How can a nanobody grip a mostly helical surface on which charged side chains lie beside small polar and nonpolar ones? Covering nonpolar groups is generally favorable, but stripping water from a charge is costly unless a partner takes its place. This site, on a stress-response A/B barrel domain-containing protein from unclassified Acidobacteriota, poses that problem. All structures and outcomes here are computed, so experiments might show something different.

Target sequence, possibly one domain of the protein: MRSLLRNICVVAVSGVVFTSGWLVGQQRAATQRTVVHAVAWTAKNDATPEGLEDFRRATETLVDTMPGLRRAWVGKLRQPLVVGDLRRDYGLILEFENLPTREAYSSHPNRVPWAAVWEKVRIPGSTNFDVLGE

Starting nanobody: QVQLQESGGGLVQPGGSLRLSCAASGFTFSDNVMYWVRQAPEKGLEWVSTIMPDGSGTYYKESVKGRFTVSRDNAKNTLYLQMNSLKPEDAAQYYCATPIISSSYKYKYYRGQGTQVTVSS

Backbone model:
């Protein structure tokens, strides 16, 4: 049973081991490495707790509809990431089964309802990177 | 109140066909993307297909492309899945689902009760 809070915590980079509901034993030709897409973003000054919770729920359900997405969560960074004049105070963590599914995510139509919720609470732009997992 | 009611499941032989329906009410159906997802016993949910609000874009899990066709009738508030060339691995409980986003509703993800598809020789 996945809880909203548990899914968020499980995706966080705070030493939590990522897990996936997908069985990887069927893989025959592809590399077995997972890919973690880490996104540091900035909430709007007027983002409400309700709006942020809506985004958290939308992110939880993205796991159900985004091919290859094993785990996902969103939360406040323990310490803001400062890059030049940019200040990022929230994180989004997405763990994909493999690089092809990570790459397909960027333009996948199932992003549309989820991204719409994100736009309500964020300032445009993000600092992001991919980590090759084990 | 949002309701999604799937129907049309049943028992079919390998290679057979079924057409699933999903009757929707309690929201503006034509404004919302619709999904088909499925779940085999003791397995997680698996995305099958997506159709855009106006029907202009359809998307499929790779293993069902060319065999399954998603469609919608916005005048009847009904979503369909035509399933041809069914295989044993297609046996599952099939659900329609939608994320509802409107000024009157907060973001909510709804999934129906499902309809069973069984494929046996």

Residues are numbered sequentially along each chain, not by an antibody convention. Every mutation is in the binder, and each mutant is made from and compared with the current lead, the best design so far.

What does Y109N do in CDR3, the third antigen-binding loop? The starting design cannot be placed reliably on the target, so the partners of its residues are unknown.

Result: The mutant ranks worse, and its placement is also uncertain. Loss of the large aromatic surface is a possible cause.

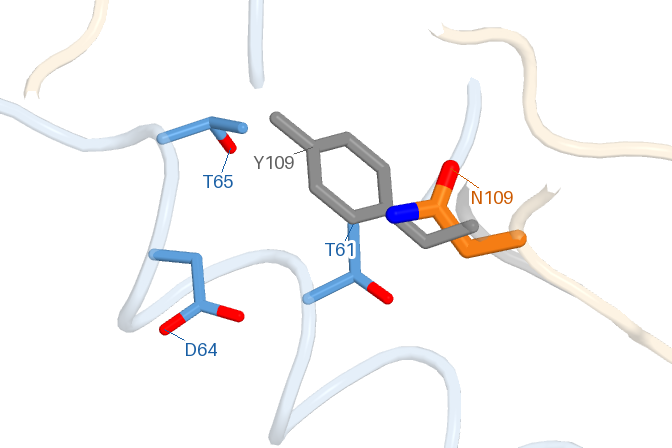
Y109N near target T61, D64 and T65, with the old side chain in gray, the new one in orange and target residues in blue. Dashes in these pictures mark polar contacts in a single prediction; the text goes by what most predictions agree on, which may be fewer bonds.

What happens when Y107F removes only the hydroxyl from another CDR3 tyrosine?

Result: It ranks about the same, and the current lead stays. The pose remains unresolved, but the hydroxyl seems to matter little.

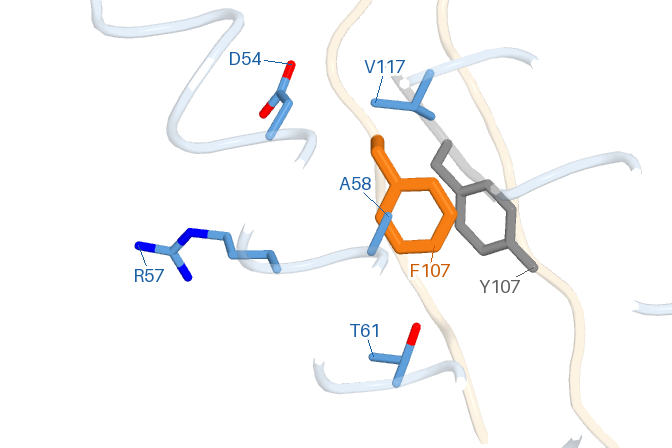
Y107F with target D54, R57, A58, T61 and V117.

How does Y35T fare, replacing a CDR1 ring with a short, branched side chain?

Result: By the model, this mutant is less likely to bind. There are no dependable contacts to inspect, though threonine may be too small to stand in for tyrosine.

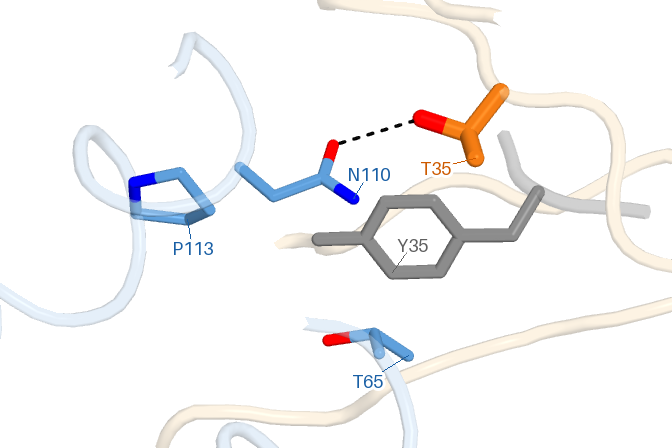
Y35T with target T65, N110 and P113.

And Y35H, which puts a smaller, more polar ring at the same position?

Result: It also scores below the current lead, with no settled pose. Apparently neither a hydroxyl nor just any ring reproduces what tyrosine offers.

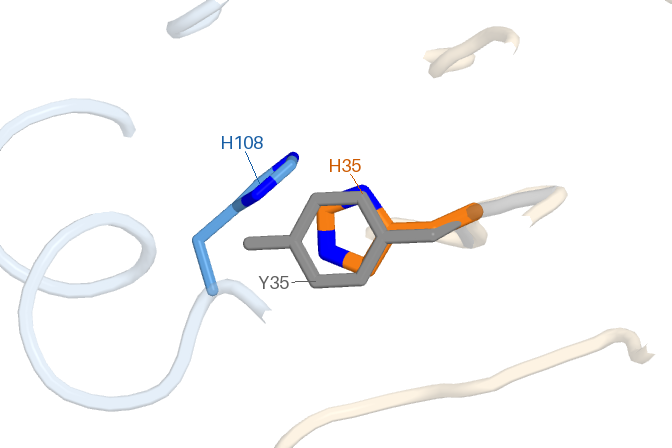
Y35H near target H108, with the old binder laid onto the new pose.

What follows from I101L, which shifts the branch point of a nonpolar CDR3 side chain?

Result: The modelled interaction gets weaker. The pose is still uncertain, but because the two residues are isomers, shape is a likelier cause than size.

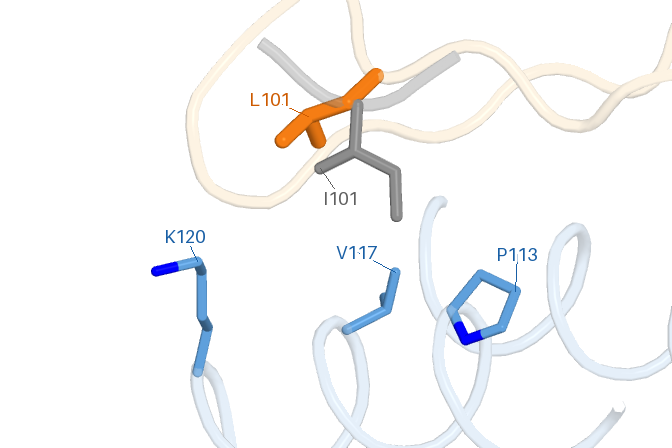
I101L with target P113, V117 and K120.

Where does Y107K rank, with a flexible, positive chain in place of the ring?

Result: It ranks worse and cannot be placed with confidence. Since phenylalanine is tolerated, the position probably favors an uncharged ring.

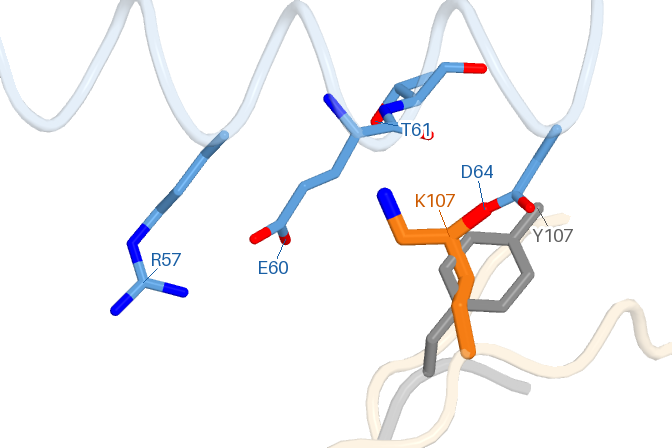
Y107K near target R57, E60, T61 and D64, with the old binder overlaid on the new pose.

What is the effect of T50L, which makes a small polar CDR2 residue larger and nonpolar?

Result: The mutant scores below the current lead. Either the added bulk or the missing hydroxyl could be responsible, and without a trustworthy pose the two cannot be separated.

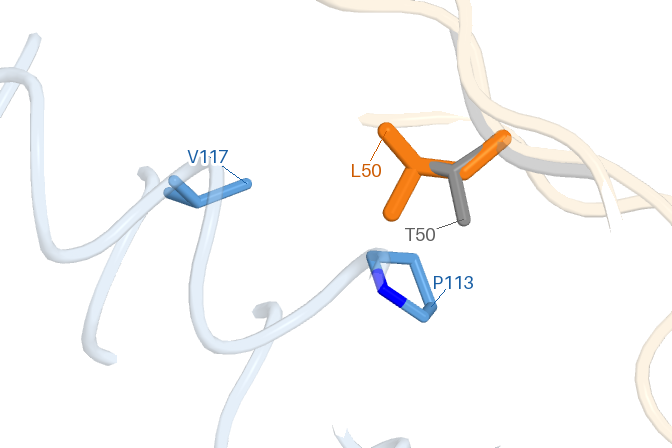
T50L near target P113 and V117, with the old binder laid onto the new pose.

How does CDR3 respond to I101P, which constrains its backbone?

Result: Binding becomes less likely, by the model, and the pose stays undetermined. Like leucine, proline may fail to match the shape of isoleucine, and it could also distort the loop.

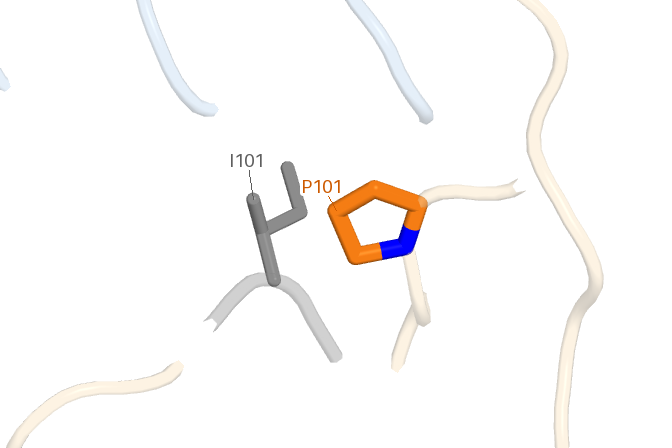
I101P with the old binder overlaid on the new pose and no target residue near enough to draw.

What does K106R do, keeping a positive charge in CDR3 but spreading it over a flat guanidinium group?

Result: It ranks better and becomes the current lead, now with an interpretable pose. Binder R106 lies near target R57, a pairing of like charges that does not explain the gain. Arginine's greater capacity for hydrogen bonding might help near the acidic target residues E50 and D54.

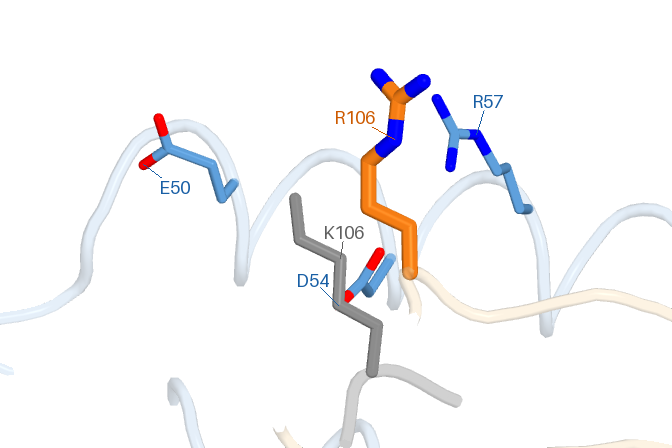
K106R with target E50, D54 and R57.

With K106R carried forward, how does Y107F fare? Binder Y107 rests against target D54, R57, A58 and V117, and hydrogen-bonds to T61 and, through its backbone, to D54.

Result: The ranking is again essentially unchanged, and tyrosine stays. Phenylalanine keeps everything except the bond to target T61, which suggests that the ring does most of the work.

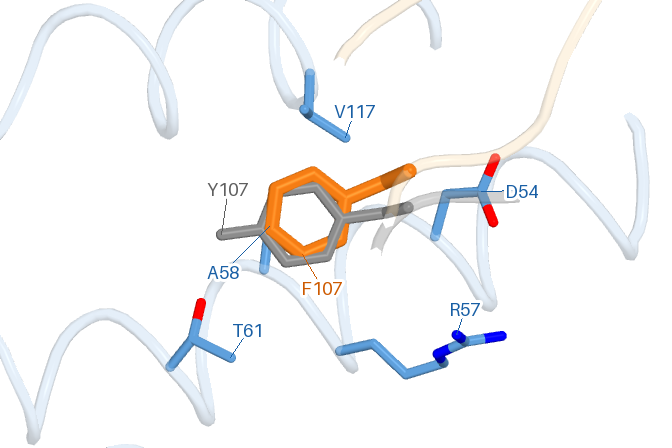
Y107F among target D54, R57, A58, T61 and V117.

What happens when R106S replaces the arginine beside target R57 with a small, neutral residue?

Result: The modelled interaction weakens. Binder S106 makes a backbone hydrogen bond to target D54, and binder Y105 gains one to the backbone of target K120, so the contacts alone do not account for the drop. Arginine outranks both lysine and serine, pointing to some benefit of its guanidinium group.

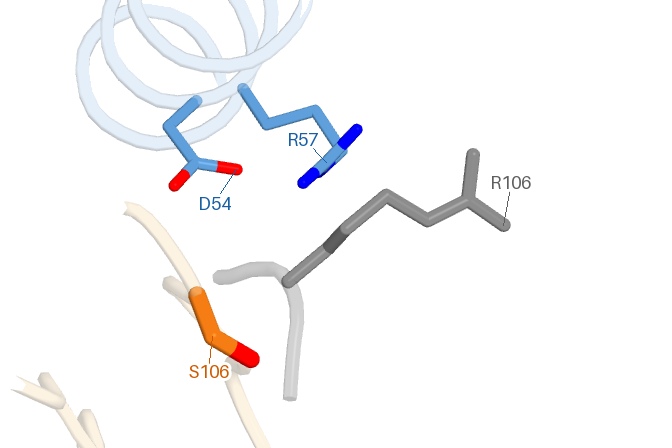
R106S with target D54 and R57.

Binder Y35 lies against target T65 and N110. What does Y35K do there?

Result: The mutant ranks far worse, and the model can no longer position it reliably. With threonine and histidine also unfavorable, this spot seems to need tyrosine's broad ring, and burying a charge may add a further penalty.

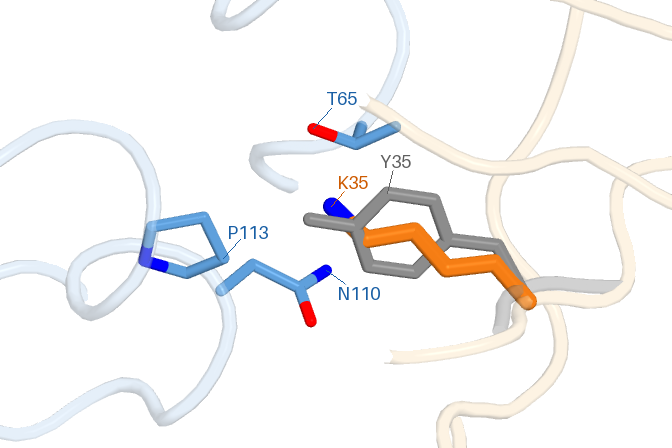
Y35K near target T65, N110 and P113, with the mutant laid onto the earlier design's pose.

In CDR1, V33 only grazes target P113. How does the bulkier V33F compare?

Result: It scores above the current lead and replaces it. Binder F33 sits against target V112 and P113, probably covering nonpolar surface that valine cannot reach. Elsewhere, binder R106 now contacts target E50 and hydrogen-bonds to its backbone.

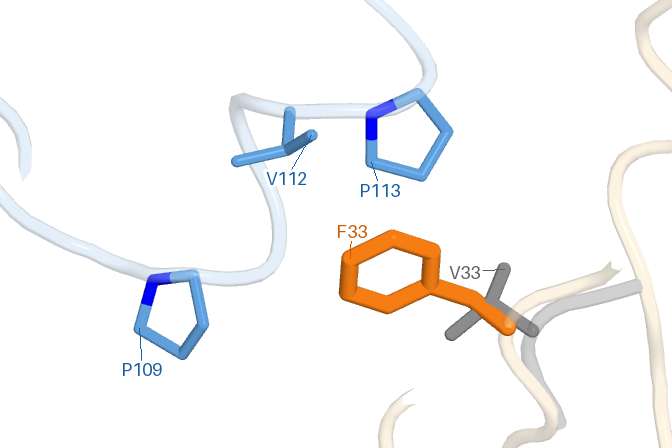
V33F with target P109, V112 and P113.

In the V33F/K106R design, binder I101 touches target P113 and V117. What does I101L do in this setting?

Result: As before, it ranks worse. Leucine keeps target V117 but loses P113, and binder R106 loses its bond to the target E50 backbone, although binder Y105 gains contact with target K120. Isoleucine's branch near the backbone may fit the surface better or help hold the loop.

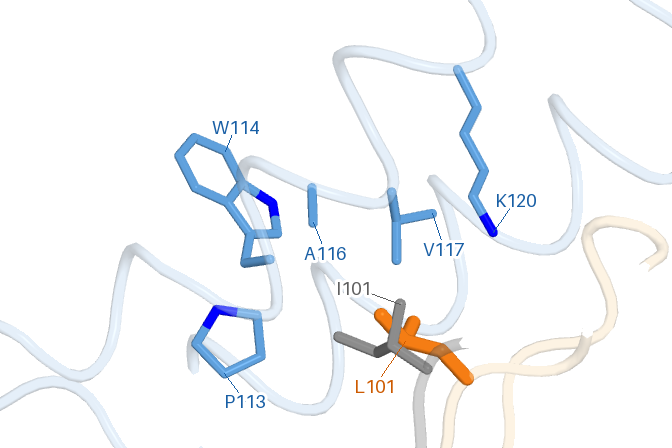
I101L with target P113, W114, A116, V117 and K120.

Binder Y105, in CDR3, has no consistent partner on the target. What follows when Y105G removes its side chain?

Result: The mutant is more likely to bind, by the model, and becomes the current lead. G105 just brushes target D54 and K120, while binder R106 loses both its bond to the target E50 backbone and its closeness to target R57. Glycine's flexibility may let the loop settle with less charge repulsion.

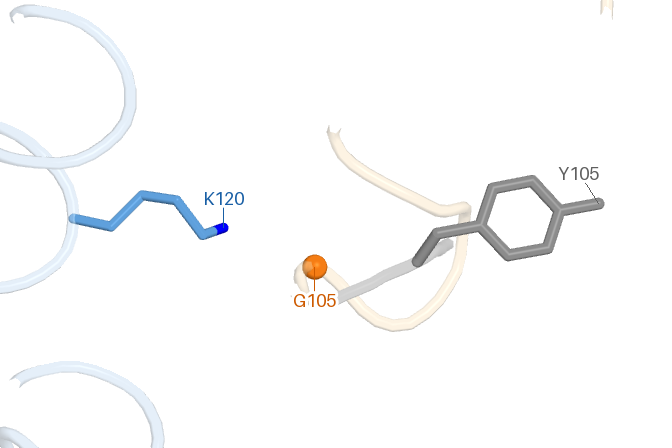
Y105G near target K120, with the old binder overlaid on the new pose.

With Y105G retained, what does P99T do to a CDR3 proline that leans on target P113?

Result: The modelled interaction gets weaker. Threonine hardly reaches target P113, and the contacts of binder R106 with target E50 and binder Y107 with target R57 disappear. New ones, from binder T50 to target N110 and binder Y109 to target D64, including a hydrogen bond to the latter, evidently do not compensate. Proline may both supply a contact and brace the loop.

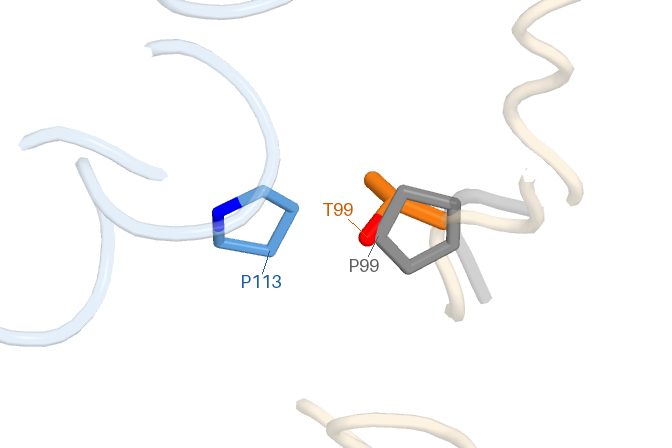
P99T with target P113.

Binder Y109 rests on target T61. How does Y109Q fare, exchanging the ring for a flexible amide?

Result: It scores far below the current lead. Glutamine still touches target T61, so the contacts do not explain the size of the drop. Asparagine is also unfavorable here, suggesting that the ring provides a broader face or supports CDR3.

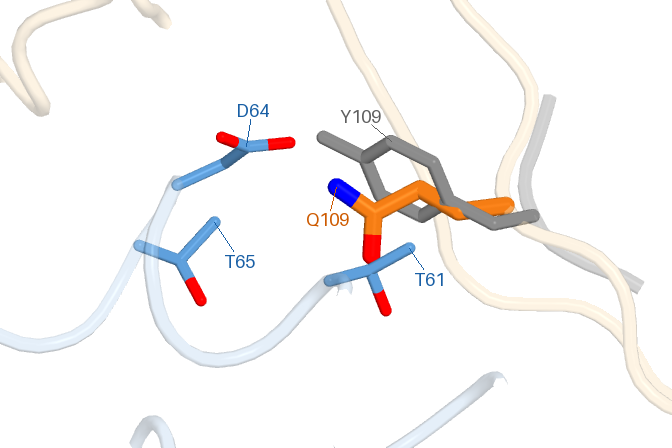
Y109Q with target T61, D64 and T65.

The best design of the series is V33F/Y105G/K106R. It ranks far better than the start, and its predicted interface is moderately confident.

Its sequence: QVQLQESGGGLVQPGGSLRLSCAASGFTFSDNFMYWVRQAPEKGLEWVSTIMPDGSGTYYKESVKGRFTVSRDNAKNTLYLQMNSLKPEDAAQYYCATPIISSSGRYKYYRGQGTQVTVSS

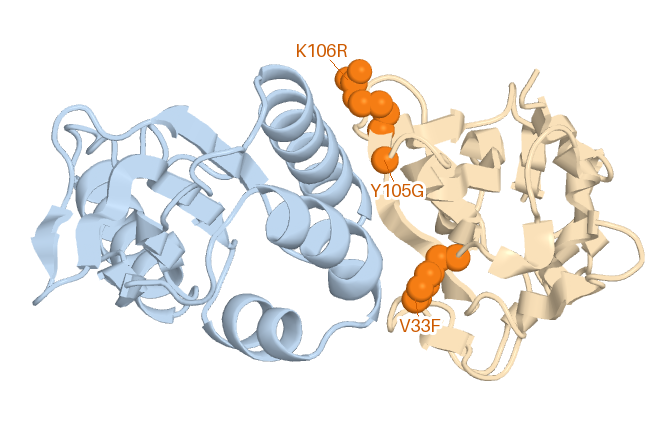
The whole final complex, with the target in pale blue, the binder in pale orange and the side chains that differ from the start as orange spheres.

The predictions favor a binder that lays rings and well-fitted nonpolar side chains across this target's helices. In CDR1, that means phenylalanine at 33 against target V112 and P113, and tyrosine at 35 against target T65 and N110. In CDR3, it means proline at 99 on target P113, isoleucine at 101 on target V117, tyrosine at 109 on target T61, and either tyrosine or phenylalanine at 107 across target D54, R57, A58 and V117. Arginine is preferred at 106, where it forms a salt bridge with target D54 in the best design, and glycine is preferred to tyrosine at 105.

Binder T50 hydrogen-bonds to target N110 and is favored over leucine. The remaining contacts, untested by mutation, join binder L45 to target D64, binder W47 to target T65, P67 and H108, and binder Y59 to target P109.

The predictions argue against smaller polar replacements at binder positions 35 and 109, lysine at 35 or 107, serine at 106, and reshaping 99 or 101. They also caution against judging a mutant by its new hydrogen bonds, since side-chain fit and loop shape appear to matter more on this surface.